The surface this nanobody covers on oxaloacetate tautomerase from Sedentaria is assembled from helices, strands and the loops between them. It mixes charged side chains with exposed hydrophobic ones, including methionine, tryptophan, leucine and isoleucine.

Target sequence: MAANLRDFHKFGRKIVGVGFNYKSLMKEMGVKASSVPRIYLKAPSSYVTQEGKVKIPNWSPQSIWYEVELGVIIGENLKKASPERALEGIGGYCTALDFTCKDTLLAAREQGLSWAMSKSFDTACAVGDFIPKENFPDPTDVNLWLTLNGISKQKGHSSDMTWSAPQLVSIISQYLTLEPGDLILSGTPSGMGIISPGDEIRAGIEGVDEVRFQVE

Starting nanobody, 122 residues: QVQLVETGGGLVQAGGSLRLSCAASGNKIRVLPMGWYRQAPGKQRELVAAINRALEPSYADSVQGRFTISRDNAKNAVYLQMNSLTPEDTAVYFCNAIIVDEDDPEFPQEYWGQGTQVTVSS

This is the structural model for those sequences.
């Protein structure tokens, strides 16, 4: 049952992201494959919907990077779920933008500190509408795209993921209980880059959804 | 140590052509997308053209069909052929690249050249 999941960004208790989940991105950058996903959290207070704007923090004006991602919205409690159970427990999907402050991320790495501030600043997680899984195509067979000021910057196909959506959900559920309204950010394809004040970002899932955000 | 070095700017009459070049140098670098931005007096810097490592180009609408971007991955170089120039193309043109250190590839950084002036007279 997916009722009320359209408000996932108002009541969801966690946002779980994964780094380097696209094989072509890893090859392009020279990043070595990992046997386990690189998991991080974003605070739910970082949500912004299309009625708002993406706001560049004044403490990091030139280091905010965009990443288009397939958002996976959890529909049922999942704990230690198999991939099959995880698939059943997914409520739906959304287009998401995972904004990251690279300056503070690098500084935190050098000091052995948490990356929370780099991932969780206000408006760092921009989301489109909830799409019930019944209205969504095969999540392993979709094309993600992003334009910055009308210029194509990212394009990627979800089959390029090392871990598919149900695999990610299954793996994450081994470590923490996933709950209705939780968001999994399933990774980004090649082409990430920096946003500036005044930019317009458009992104989406081809043939399914499009989001638009203005940057301040 | 990473440096982007631009060449090819100058003064040209409207309708003319220029070719910009930029090469990235540094120890153990892997250059990801490369591109060109421009900034006219009193305006914000804007993306003109970019090309990824797979040689797939992208262009701003204002230059589509007139400008051609290309790159040489072996030389870490990017080129911008600018044809049918108009006074509206007058700007400082900046080379831009996202580059990783091969010893720290999870941490890409953005680099800029010093800029080269392009002036198109009527």
């Amino acid at each position: 049952m997916a009722a009320n999941l359209r408000d996932f960004h108002k009541f969801g208790r966690k946002i779980v992201g994964v780094g380097f989940n696209y094989k072509s991105l890893m090859k392009e950058m020279g990043v070595k494959a990992s046997s386990v996903p690189r998991i991080y959290l974003k605070a739910p207070s970082s949500y912004v919907t299309q009625e708002g704007k993406v706001k560049i923090p004044n403490w990091s004006p030139q280091s905010i990077w965009y990443e288009v991602e397939l958002g996976v919205i959890i529909g049922e409690n999942l704990k230690k779920a198999s991939p099959e159970r995880a698939l059943e427990g997914i409520g739906g999907y959304c287009t998401a933008l995972d904004f990251t402050c690279k300056d503070t991320l690098l500084a935190a790495r050098e000091q052995g500190l948490s990356w929370a501030m780099s991932k969780s600043f206000d408006t760092a997680c921009a989301v489109g509408d909830f799409i019930p899984k019944e209205n969504f195509p095969d999540p392993t067979d979709v094309n993600l795209w992003l334009t910055l000021n009308g210029i194509s910057k990212q394009k990627g196909h979800s089959s390029d993921m090392t871990w598919s959506a149900p695999q990610l959900v299954s793996i994450i559920s081994q470590y923490l209980t996933l709950e209705p309204g939780d968001l999994i950010l399933s990774g980004t394809p090649s082409g990430m880059g920096i946003i500036s004040p005044g930019d317009e970002i458009r992104a989406g899932i081809e043939g399914v959804d499009e989001v638009r955000f203005q940057v301040e | 140590q990473v440096q982007l070095v631009e060449t090819g700017g100058g003064l040209v009459q409207a309708g003319g052509s220029l070719r910009l070049s930029c090469a990235a140098s540094g120890n153990k670098i892997r250059v990801l997308p490369m591109g060109w931005y421009r900034q006219a007096p009193g305006k914000q810097r804007e993306l003109v053209a970019a090309i990824n490592r797979a040689l797939e180009p992208s262009y701003a609408d204002s230059v589509q069909g007139r400008f051609t971007i290309s790159r040489d991955n072996a030389k870490n170089a990017v080129y911008l052929q600018m044809n049918s120039l108009t006074p509206e193309d007058t700007a400082v043109y900046f080379c831009n690249a996202i580059i990783v250190d091969e010893d720290d590839p999870e941490f890409p950084q953005e680099y800029w050249g010093q800029g080269t002036q392009v002036t198109v007279s009527s």

Every structure and effect described here is computed rather than measured, resting on a prediction model's assessment of the interface. Residues are numbered sequentially along each chain, not by an antibody scheme. Mutations are always in the binder, and each variant builds on the running best, initially the starting design.

We begin with R30H in CDR1, the first binding loop, where the arginine rests against target M29. Predicted affinity falls sharply, and the model cannot place the binder with confidence. Histidine is shorter and mostly uncharged, so either reach or charge may matter here.

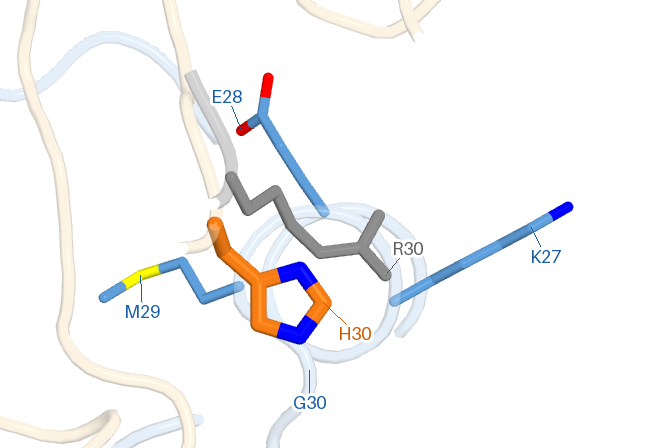
R30H is shown with the old side chain in gray, the new one in orange and target K27, E28, M29 and G30 in blue. Each close-up shows one of several predicted models, with close polar atoms joined by dashes; the text goes by what most predictions agree on, which may be fewer bonds.

The next variant combines R30E with F107L and E110R in CDR3. The original residues touch target M29, the target helix bearing L105, L106 and R109, and target I194, respectively. The set is predicted to be strongly deleterious. No reliable complex emerges, and the two charge reversals cannot be separated from the loss of an aromatic ring.

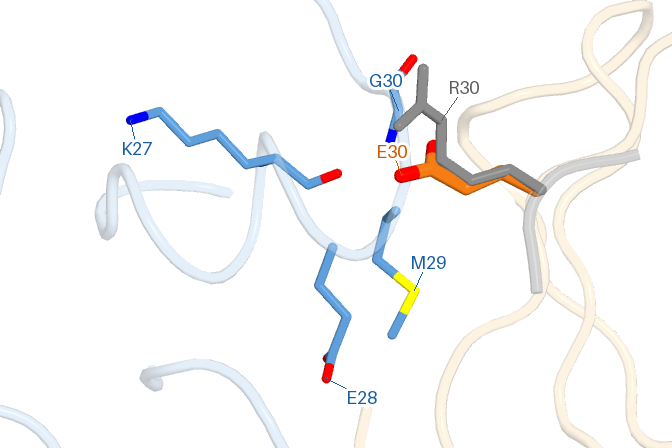
R30E appears beside target K27, E28, M29 and G30.

S58R replaces a CDR2 serine that hydrogen-bonds to the backbone of target S152. With it, P105D and P108Y replace CDR3 prolines lying against target G30 and V31, and target M29 and W65, respectively. By the model, this variant is far less likely to bind. Its placement is uncertain, perhaps because removing two prolines loosens the loop.

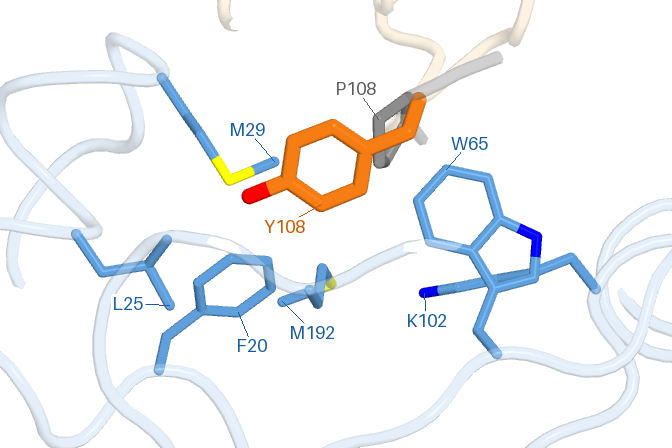
P108Y is superimposed on the starting pose, near target M29, W65 and K102.

R30D, L32V and F107V shorten three side chains: R30 meets target M29, L32 meets target E28 and M29, and F107 leans on target L105, L106 and R109. Predicted affinity drops steeply, with no dependable pose. The valines may reach too little surface, or the aspartate may be repelled by target E28.

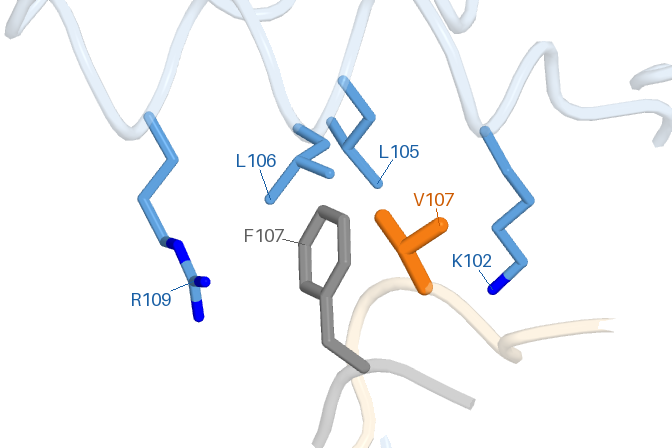
F107V is overlaid on the starting pose, beside target L105, L106 and R109.

Y59K changes a CDR2 tyrosine that grazes target I151, while P105Y changes the proline against target G30 and V31. The pair is predicted to be highly deleterious. The model offers no trustworthy arrangement, so contacts cannot tell us which mutation is responsible.

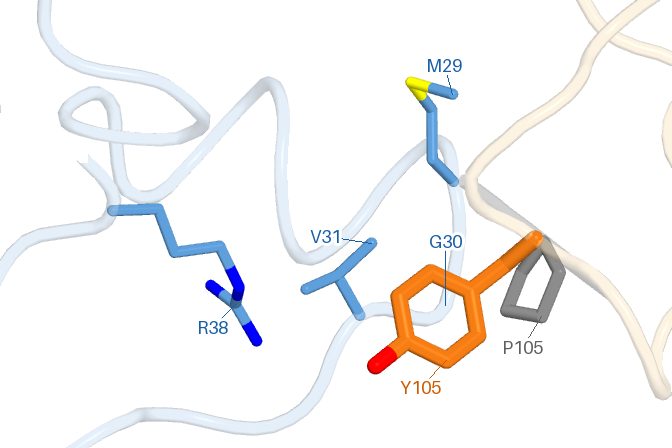
P105Y is drawn with target M29, G30, V31 and R38.

S58N alone alters the serine bonded to the backbone of target S152. It is predicted to be neutral and is not kept. Asparagine preserves that bond and adds contact with target I151, while binder R30 gains hydrogen bonds to the backbone of target K27 and E28. Extra contacts do not necessarily improve a prediction.

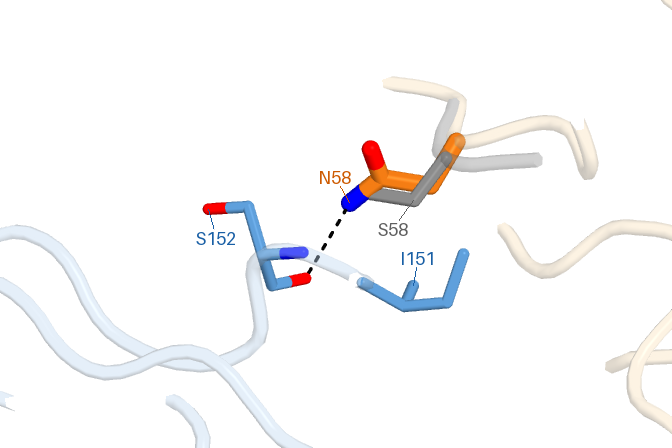
S58N sits next to target I151 and S152.

R53Y, Y59H and P108Y come together. In CDR2, R53 lies against target E28 and Y59 brushes target I151, while P108 contacts target M29 and W65. The model finds binding much less likely and settles on no clear pose. Both variants containing P108Y fare badly, which suggests crowding, although neither isolates it.

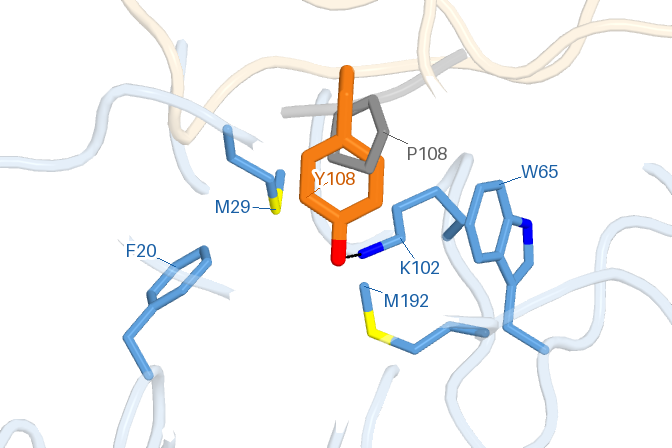
P108Y is surrounded by target F20, M29, W65, K102 and M192.

E110L puts a hydrophobic side chain where glutamate rests on target I194. Predicted affinity falls a long way, and the binder's position becomes uncertain. Leucine might seem a natural partner for isoleucine, so the contact does not explain this result; glutamate's charge or its influence on loop shape may matter.

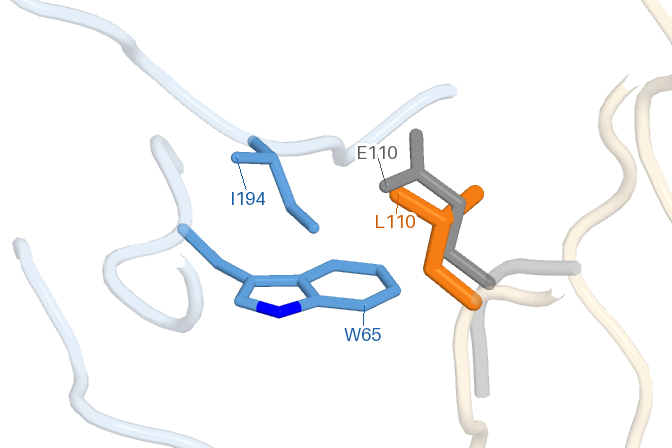
E110L is shown with target W65 and I194.

R53K, S58G and F107Y alter, in turn, the contact with target E28, the bond to target S152 and the ring against target L105, L106 and R109. The combination is predicted to be beneficial and becomes the running best. K53 and G58 make only glancing contact, while Y107 stays on target L106 and R109. Elsewhere, binder R30 bonds to the backbone of target K27 and touches target G30, and binder V100 meets target M29. A lighter CDR2 contact may let the other loops settle, but no single mutation can take the credit.

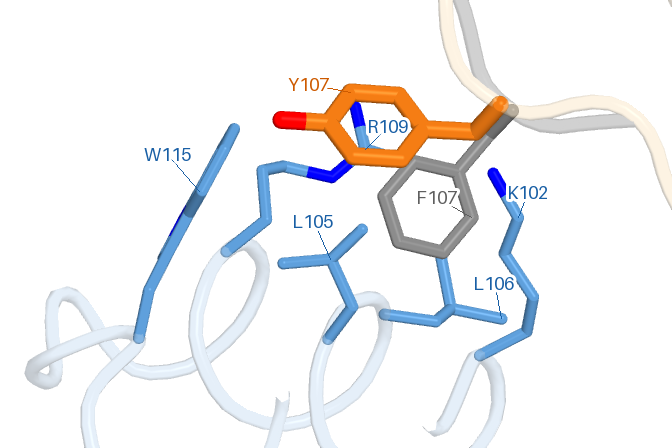
F107Y faces target L105, L106, R109 and W115.

L32M and E110I change the leucine on target E28 and M29 and the glutamate on target I194. Together they are predicted to be strongly deleterious. Both new residues keep those partners, though binder R30 loses its bond to target K27. The contacts explain little, but the result echoes E110L.

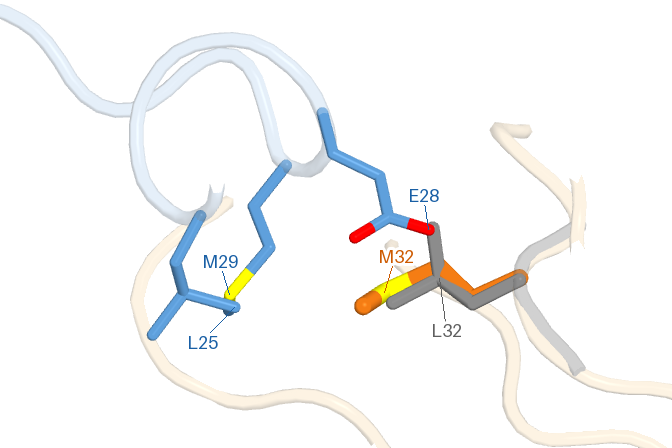
L32M lies beside target L25, E28 and M29.

L32D places an acid where leucine touches target E28 and M29, G58S restores serine near target I151, and Y107H swaps the ring on target L106 and R109. Predicted affinity plunges, leaving no convincing complex. Repulsion between binder D32 and target E28 is one plausible cause.

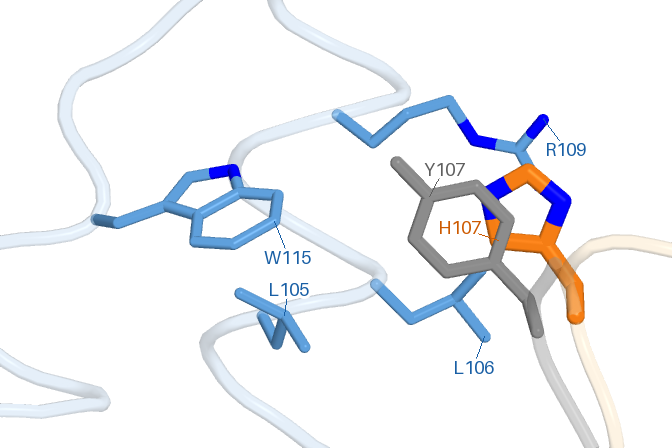
Y107H is overlaid on the running best's pose, near target L105, L106, R109 and W115.

I98Y enlarges a CDR3 residue that sits against target W65. This variant is much less likely to bind, by the model, which cannot dock it reliably. The space beside the tryptophan probably fits isoleucine better than a long aromatic side chain.

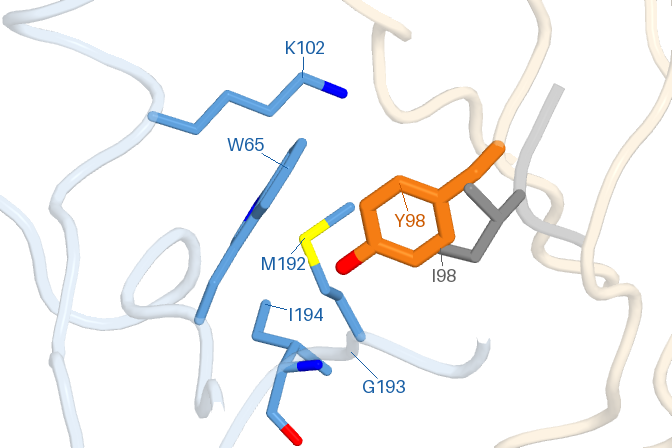
I98Y is drawn among target W65, K102, M192 and I194.

P33D introduces an acid at a CDR1 position with no consistent target contact. Predicted affinity rises, and the mutation joins the running best. D33 forms a salt bridge with target K153, a strand residue. Because the mutation stands alone, the gain belongs to it, most likely through this new charge pair.

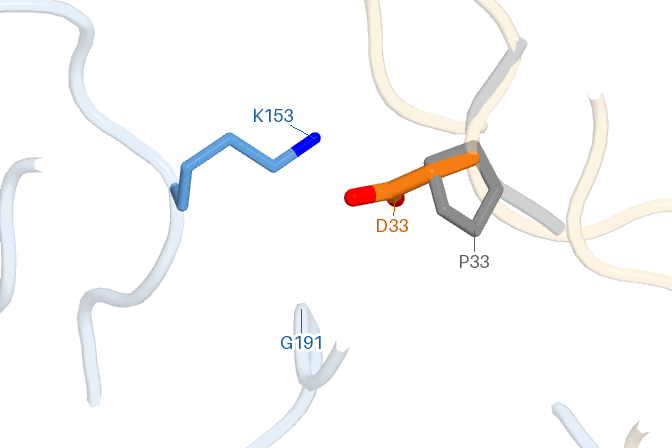
P33D appears with target K153 and G191.

Y59E and Q109M replace two lightly engaged residues: Y59 skims target G150 and I151, and Q109 in CDR3 skims target W65 and L106. The pair is predicted to be beneficial, and both are carried forward. E59 remains peripheral, whereas M109 nestles against target K102 and L106. Binder W112 also gains contact with target I194, while binder P105 loses target V31. Methionine's flexible, nonpolar chain plausibly suits the helix surface, though Y59E may contribute too.

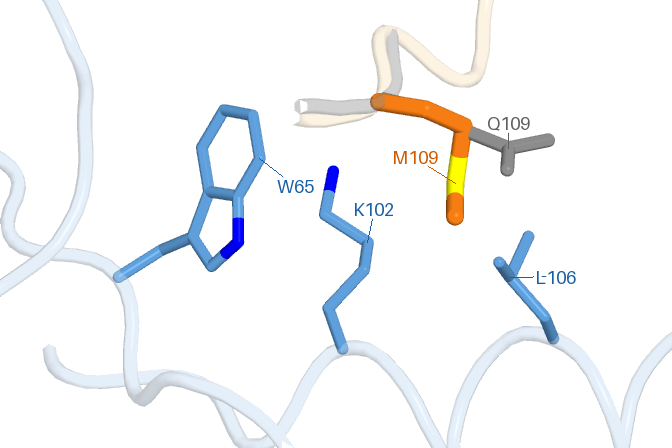
Q109M is shown beside target W65, K102 and L106.

P108R replaces the proline that lies on target M29 and W65 and hydrogen-bonds through its backbone to target K102. There is a large fall in predicted affinity. Arginine keeps the packing partners and reaches target M192, but brings positive charge close to target K102, and binder R30 loses its bonds to target K27 and E28. Repulsion may add to the cost of putting a bulky residue in proline's place.

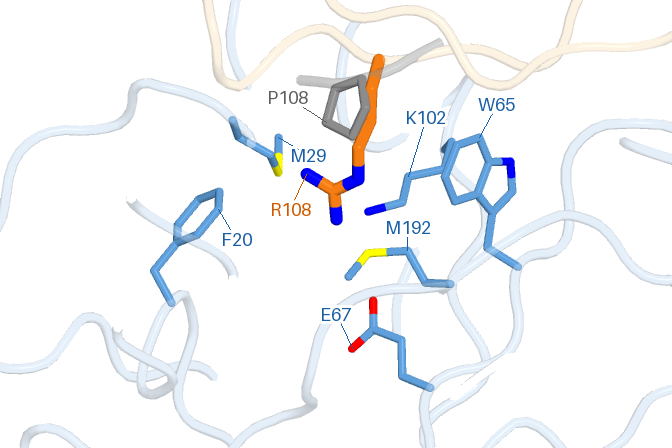
P108R sits among target M29, W65, K102 and M192.

P105T and E110T put threonines where the binder touches target G30 and I194, respectively. The model rates binding as far less likely. T105 shifts to target L106, and T110 only grazes target W65 and I194. Binder D104 loses its salt bridge to target R109, binder E106 leaves target F20, and binder R30 trades its bond to target K27 for one to target M29. Such scattered changes suggest that CDR3 has rearranged.

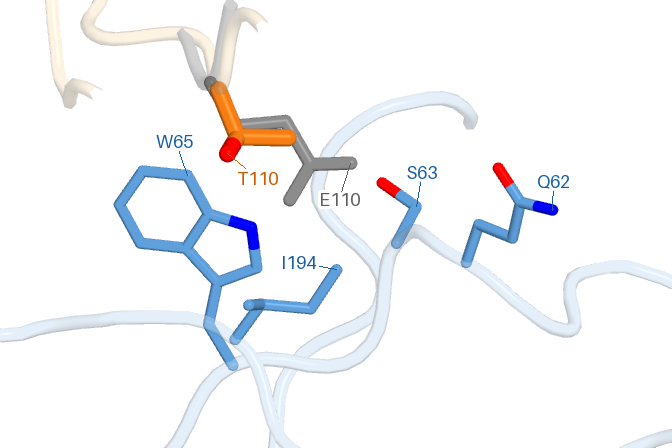
E110T is drawn with target Q62, S63, W65 and I194.

R30N, I98S and E106D each shorten a side chain. R30 bonds to the backbone of target K27 and E28 and rests on target M29; I98 contacts target W65; E106 touches target F20 and V31 and pairs with target R38. The trio is predicted to be severely deleterious. N30 keeps only the bond to target E28, S98 merely brushes target M192, and D106 retains target F20 without the salt bridge. Lost reach is a likely common cause.

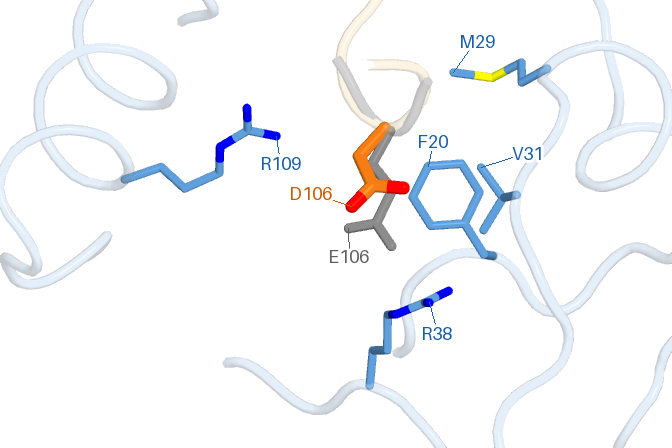
E106D is shown near target F20, V31 and R38.

The best design overall carries P33D, R53K, S58G, Y59E, F107Y and Q109M, and by the model it is far more likely to bind than the starting nanobody.

Final sequence: QVQLVETGGGLVQAGGSLRLSCAASGNKIRVLDMGWYRQAPGKQRELVAAINKALEPGEADSVQGRFTISRDNAKNAVYLQMNSLTPEDTAVYFCNAIIVDEDDPEYPMEYWGQGTQVTVSS

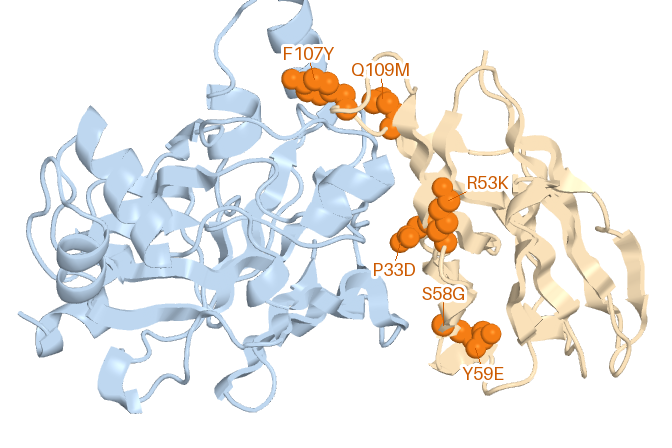
The whole final complex shows the target in pale blue and the binder in pale orange, with side chains that differ from the start as orange spheres.

The predictions favor an interface carried by CDR3 and CDR1. In CDR3, that means compact I98 and P108 against target W65, proline at 105, and an aromatic residue at 107 with methionine at 109 on the helix around target L106. Acidic D104 and E106 pair with target R109 and R38, and glutamate remains preferred at binder position 110. In CDR1, the model favors a long arginine at 30 for the backbone of target K27 and E28, leucine at 32 against target E28, and aspartate at 33 for target K153. CDR2 appears more tolerant, accepting serine, asparagine or glycine at 58. The predictions argue against bulky residues at 98 or 108 and against replacing R30 or E110. With less certainty, since those mutations come in groups, they also disfavor removing P105 or shortening the side chains at 32, 98, 106 and 107.